A phenylalanine on the first helix of the target, a SnoaL-like domain-containing protein from Pseudomonadota, lay at the center of the site, with acidic residues nearby on the same helix and on an adjacent loop. The binder was a nanobody. All structures and effects on binding were computed rather than measured, and may be mistaken.

Target: MLSRAFAEEFANDWLSAWNDRDIDRILSHYADDVVFHSPRIALVMENDATTVRGKKALQAYWTEALSRARSLFFAIDNVLVGSDAVTILYTNHREEKVAETFIFNEDGEVSLSIAAYGPA

Starting nanobody, numbered sequentially along the chain: EVQLVESGGGVVQPGGSLRLSCAASGFTIFFRTMSWVRQAPGKGPEWVSSIRVYDGEKLYADSVKGRFTISRDNSKNTLYLQMNSLRPEDTALYYCAKERLSKGSFEYSSQGTLVTVSS

In silico complex, binder last:
């Protein structure tokens, strides 16, 4: 069972890493076999993909995403705690509301993550 | 890279106390299950204690329960083992380790810290 303390420390470290553009620190939270879902993948990769599989592919995707987002900034709105999951509610640099859910494995790493965006 | 550096070992009389430290770099100990493992001369490794990831539950081998206390200081990224009421059979090289249950292994430092309990 995830504690609130774990969830809050994770959310703080995760957002701090993004705001510092520290891709290695971001990726340190993820399992090698992670699966990531987002409607924004297709936009960044200029294809029809909605899923990235594996930490190496995720590194490539996020390297490209960061190159396109020169003013990236995430502001935390709330942290929601599930049984084996954390949902971070945050506002990004484009003022979009995002709900990002993270499923953790037995080793403390994210094995599944889903980003969902609020109305335009 | 991942590094674990143990310290605080030494020679102590039976009934004495020691506090071991394990400074970690290259990862954040709060987000992982951390363990102490010991190896007595001529014997295989023996699990001593863990702090479980997520809930922070502290677990102890029966041989040390009530005498040893595992803890951590997240601001210093450091794991501790407070050892009280030490016995000669606690004599061993002590390692801290990052647990990798999904890979069936522990990540240890190569050095450890020696605890010798003798009269």

That phenylalanine, target F6, was surrounded by binder F30 and F31 from CDR1 and V53 and Y54 from CDR2. In CDR3, binder R100, L101 and S102 met the acidic stretch from target E106 to E109. Each round was built on the best design so far, the baseline, and compared with it.

Round 1, K58I/R100H, was computed to be neutral and was not kept. Binder position 58 had no lasting contact with either side chain. R100 had formed a salt bridge with target E109, whereas histidine only grazed target D107, which suggested that this bridge was dispensable.

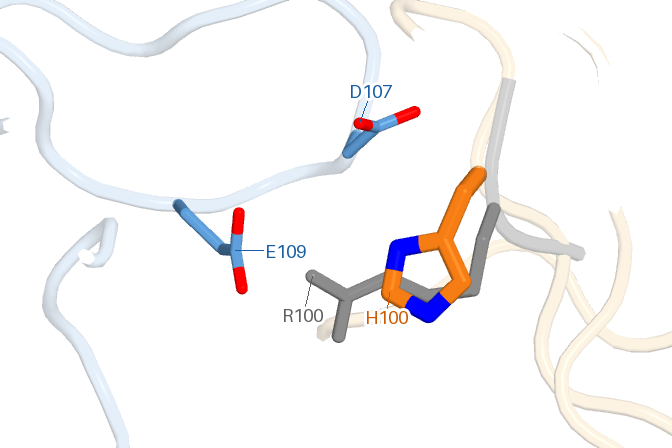
R100H is shown near target D107 and E109, with the old side chain gray, the new one orange and target residues blue. In every panel, a dashed line is a polar contact in that particular model; the text follows the consensus of the predictions, so the two can differ.

In round 2, L101R made no appreciable computed difference, and leucine stayed. Arginine likewise lay against target E106 and hydrogen-bonded through its backbone to target D107. Its aliphatic stem probably stood in for leucine, while its charge found no salt bridge.

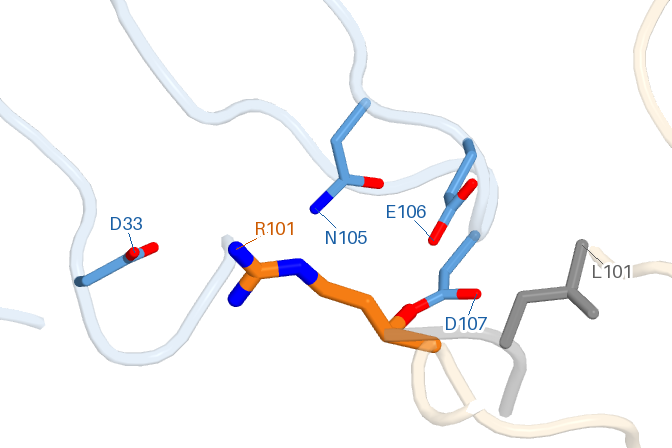
L101R is shown with target D33, N105, E106 and D107.

T28R, in round 3, was computed to be favorable and entered the baseline. Threonine at this CDR1 position had made no persistent contact. Arginine rested against target E9 and formed salt bridges with E9 and D13. These carboxylates sat one helical turn apart, a spacing well suited to a long, positively charged side chain.

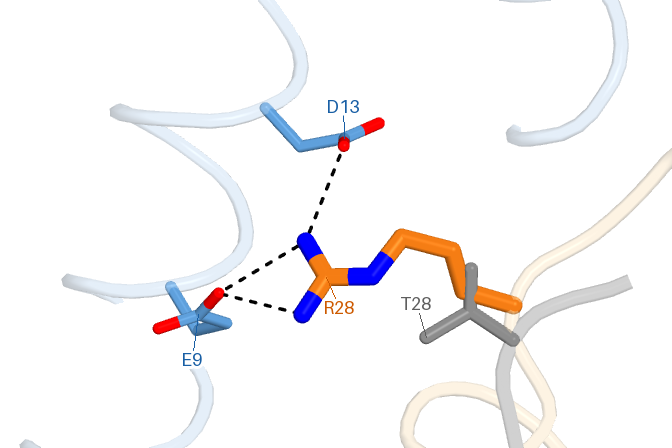
T28R is shown with target E9 and D13.

Round 4 paired F30I/L101F, which was computed to be strongly unfavorable and was discarded. Binder F30 had covered target F6 and E9, and L101 had lain against target E106. The variant could not be placed reliably on the target, so neither the loss of one ring nor the addition of the other could be singled out.

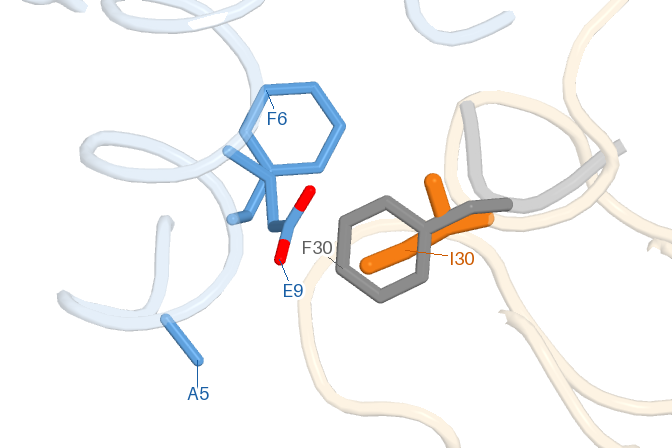
F30I is shown with target A5, F6 and E9.

For F31Y/R100L in round 5, the computed effect was strongly unfavorable, and the baseline stood. Binder F31 had nestled among target F6, E9, F10, D13 and H29, while R100 in this baseline only brushed target D32, D107 and E109. No dependable complex emerged. An added hydroxyl may have fitted poorly in the snug site at position 31, but that change was not tested alone.

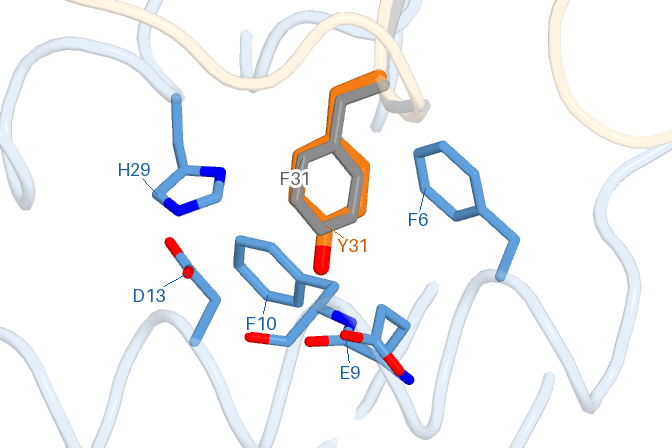
F31Y, laid onto the earlier design's pose, is shown with target F6, E9, F10, D13 and H29.

Y54D/S102R, in round 6, was computed to be strongly unfavorable and was dropped. Binder Y54 had contacted target L2, F6, F104 and G108 and hydrogen-bonded to the backbone of N105 and G108. Binder S102 had hydrogen-bonded to target E106 and D107. The variant's position was uncertain, but either a carboxylate in a hydrophobic patch or a bulky residue against the loop could plausibly have disrupted the fit.

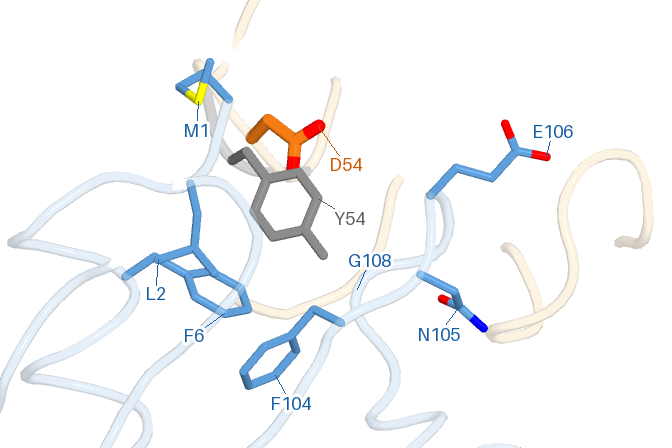
Y54D, laid onto the earlier design's pose, is shown with target L2, F6, F104, N105 and G108.

In round 7, L101W/K103H was computed to be unfavorable and was not adopted. Tryptophan lost leucine's contacts with target E106 and D107, and histidine lost lysine's faint contact with target D32. The rest of the interface also shifted. Binder V53 gained target D107, binder Y54 exchanged target G108 for M1, and binder R28 no longer lay against target E9. The large indole may have displaced the nanobody.

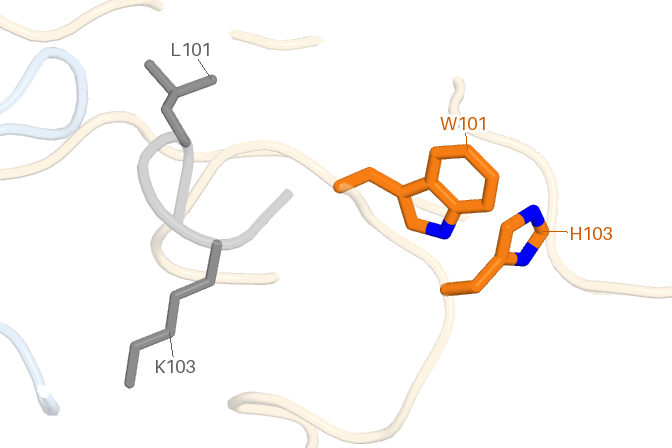
L101W/K103H is shown with the old binder laid onto the new pose and no target residue near enough to draw.

Round 8 introduced R28H/F31L, a pair computed to be strongly unfavorable and set aside. The variant had no trustworthy placement, so its contacts were unknown. Histidine, shorter and mostly uncharged, would be unlikely to preserve the salt bridges to target E9 and D13, and leucine would offer less surface to target F6, F10 and H29. Either change could have been responsible.

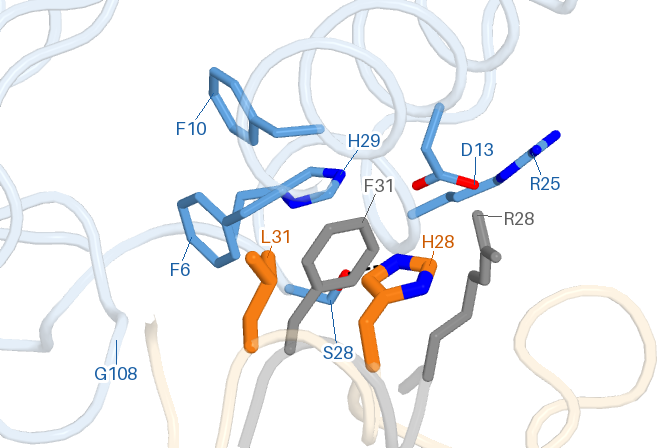
R28H/F31L is shown with target F6, F10, D13 and H29.

The computed outcome of R32L/L101Y in round 9 was strongly unfavorable, leaving the baseline intact. Binder R32 had donated hydrogen bonds to the backbone of target S28 and G108, which a leucine side chain cannot do. Tyrosine also put a ring where binder L101 had met target E106. The complex was too uncertain to show which mattered.

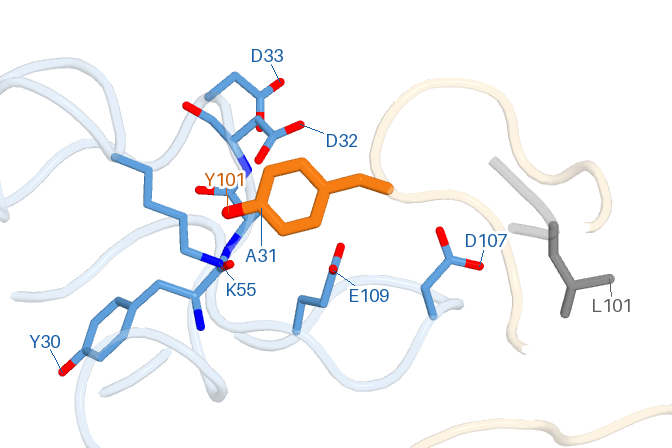
L101Y, laid onto the earlier design's pose, is shown with target D32, D33, D107 and E109.

R28S, alone in round 10, was computed to be unfavorable, so arginine was retained. Serine made no sustained contact, giving up both the packing against target E9 and the salt bridges with E9 and D13. As with the original threonine, a short neutral side chain apparently lacked the reach and charge for this acidic pair.

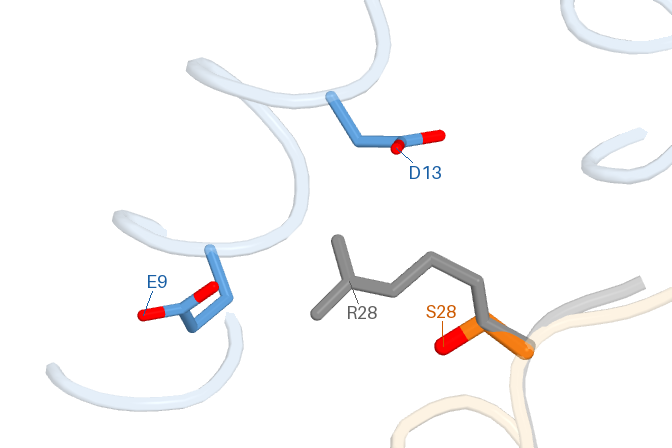
R28S is shown with target E9 and D13.

Round 11 tested L101K, which was computed to be neutral and was not carried forward. Lysine preserved the contact with target E106 and the backbone hydrogen bond to target D107. The similar results for leucine, arginine and lysine suggested that a flexible aliphatic segment mattered here more than charge.

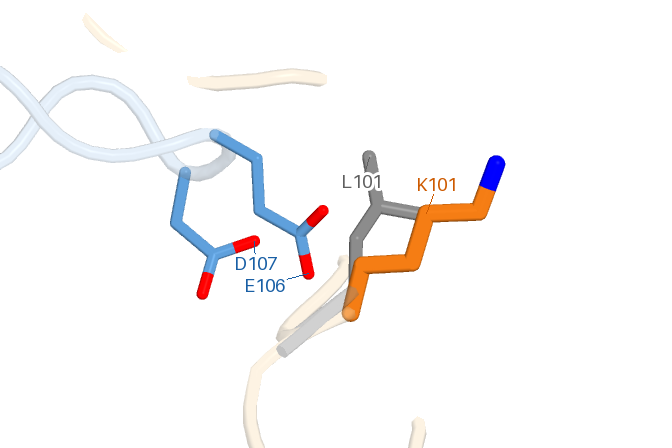
L101K is shown with target E106 and D107.

F30L/L101Y was computed to be strongly unfavorable in round 12 and was rejected. No reliable arrangement replaced the one in which binder F30 met target F6 and E9 and binder L101 met target E106 and D107. As in round 4, a ring was removed at position 30 and added at 101, leaving the two effects entangled.

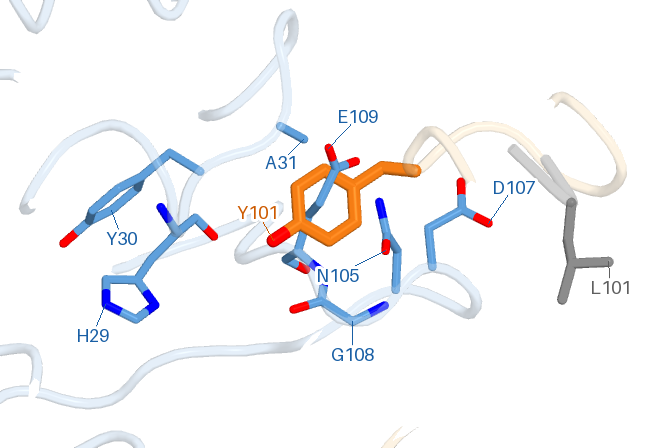
L101Y, laid onto the earlier design's pose, is shown with target N105, D107, G108 and E109.

In round 13, Y54M/D55N was computed to be favorable, and both changes joined the baseline. Methionine gave up tyrosine's side-chain hydrogen bonds but still contacted target L2, F6, F104 and G108, added E106, and hydrogen-bonded through its backbone to target S3. Binder N55 lightly touched target M1 and S3, where aspartate had made no lasting contact. Binder R32 traded its bond to target G108 for a salt bridge with E109, and binder V53 gained target D107. A flexible hydrophobic chain may have fitted the patch better, and removing a negative charge may have helped near an acidic target, but the contributions were not separated.

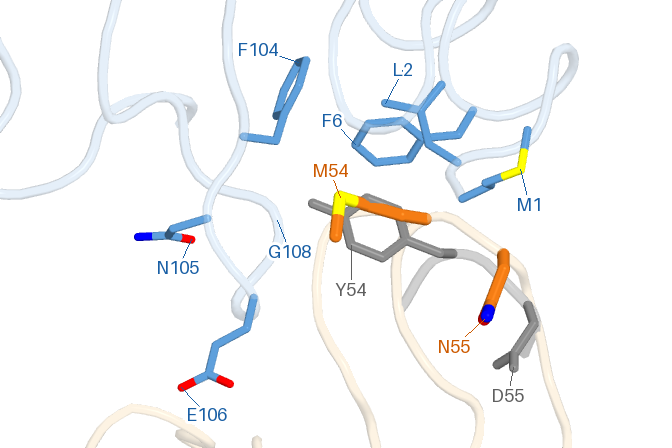
Y54M/D55N is shown with target M1, L2, F6, F104, E106 and G108.

Round 14, R100N/G104K, was computed to be favorable and became the baseline. Binder R100, by then bridging to target D107 and E109, gave way to an asparagine that only skimmed D107. Binder position 104 had no stable contact before or after. The contacts did not explain the gain.

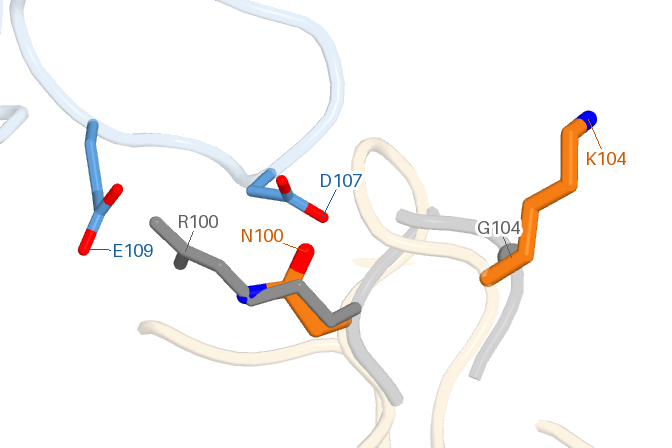
R100N/G104K is shown with target D107 and E109.

With M54N/K58T in round 15, the computed effect was unfavorable, and neither change was kept. Asparagine retained target L2 and the backbone pairing with S3 but lost target F6, F104, E106 and G108. Binder position 58 again stayed out of contact, so poorer coverage of the hydrophobic patch was the likelier cause.

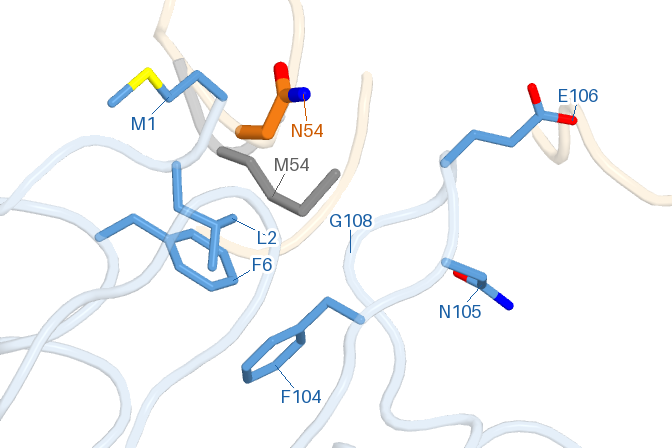
M54N is shown with target L2, F6, F104, E106 and G108.

M54H, in round 16, was computed to be unfavorable, and methionine remained. Histidine kept most of the contacts and added a hydrogen bond to the backbone of target N105, but it lost target F104, while binder V53 lost target D107. Nonpolar contact extending to F104 appeared to be worth more than the added polar bond.

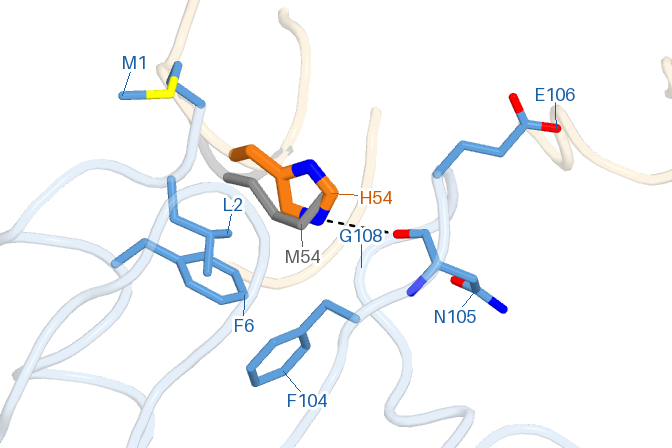
M54H is shown with target L2, F6, F104 and N105.

Round 17 made the single change S102D, which was computed to be unfavorable and was not retained. Serine had lain against target E106, with backbone hydrogen bonds to E106 and D107 and a side-chain bond to D107. Aspartate kept only the backbone bond to D107, although binder R32 gained packing against target E109. Repulsion from the acidic loop was a plausible cause.

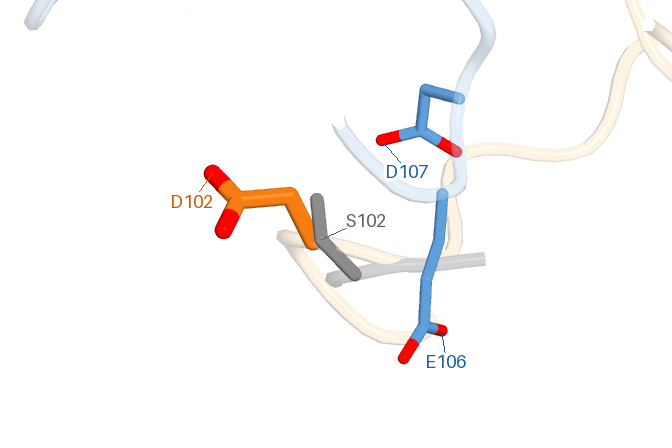
S102D is shown with target E106 and D107.

In round 18, L101W was computed to be unfavorable, and leucine was kept. Tryptophan held the backbone bond to target D107 but lost contact with target E106, and neighboring binder S102 lost its backbone bond to E106. Isolated this time, the change supported the inference that a bulky ring disturbed the fit of CDR3 against the loop.

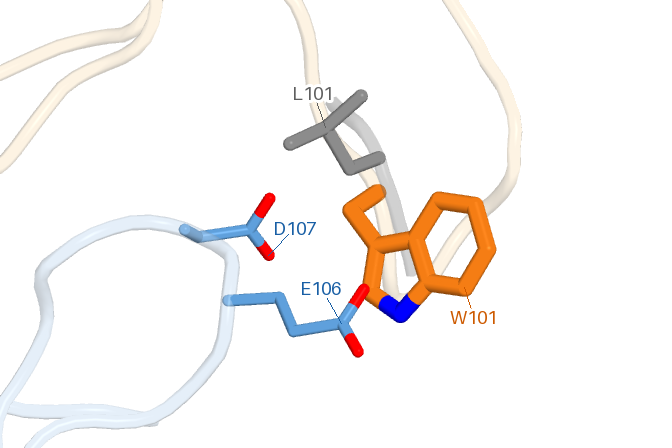
L101W is shown with target E106 and D107.

The best design overall was that of round 14, carrying T28R/Y54M/D55N/R100N/G104K. It was computed to be far more favorable than the start, and its interface was predicted with moderate confidence.

Final nanobody: EVQLVESGGGVVQPGGSLRLSCAASGFRIFFRTMSWVRQAPGKGPEWVSSIRVMNGEKLYADSVKGRFTISRDNSKNTLYLQMNSLRPEDTALYYCAKENLSKKSFEYSSQGTLVTVSS

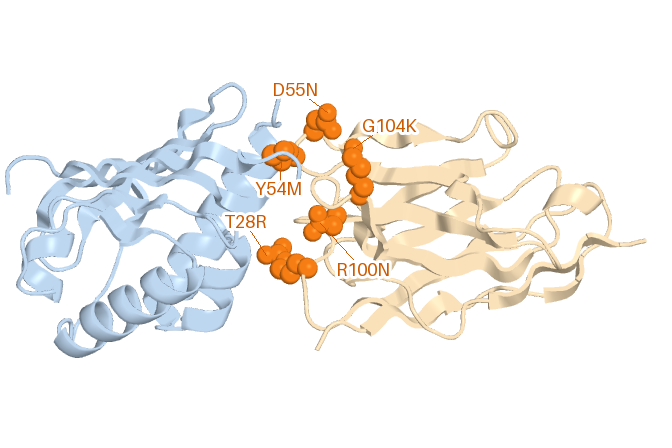
The final complex is shown with the target pale blue, the binder pale orange and the side chains that differ from the start as orange spheres.

Along the target's first helix, the predictions favored arginine at binder position 28 to pair with target E9 and D13, and phenylalanines at binder 30 and 31 around target F6. They also favored keeping binder R32 against target S28 and E109, although positions 30 to 32 were only varied alongside other changes. The patch of target L2, F6 and F104 was best served by flexible, hydrophobic methionine at binder 54, flanked by the untested V53 and a neutral N55. The target's E106–D107 loop suited leucine or a long aliphatic stem at binder 101 and a small hydrogen-bonding serine at 102. Binder N100 and K104 were favored as a pair, for no evident structural reason. The predictions argued against short neutral residues at 28, polar replacements for methionine at 54, tryptophan and possibly other aromatics at 101, and a negative charge at 102.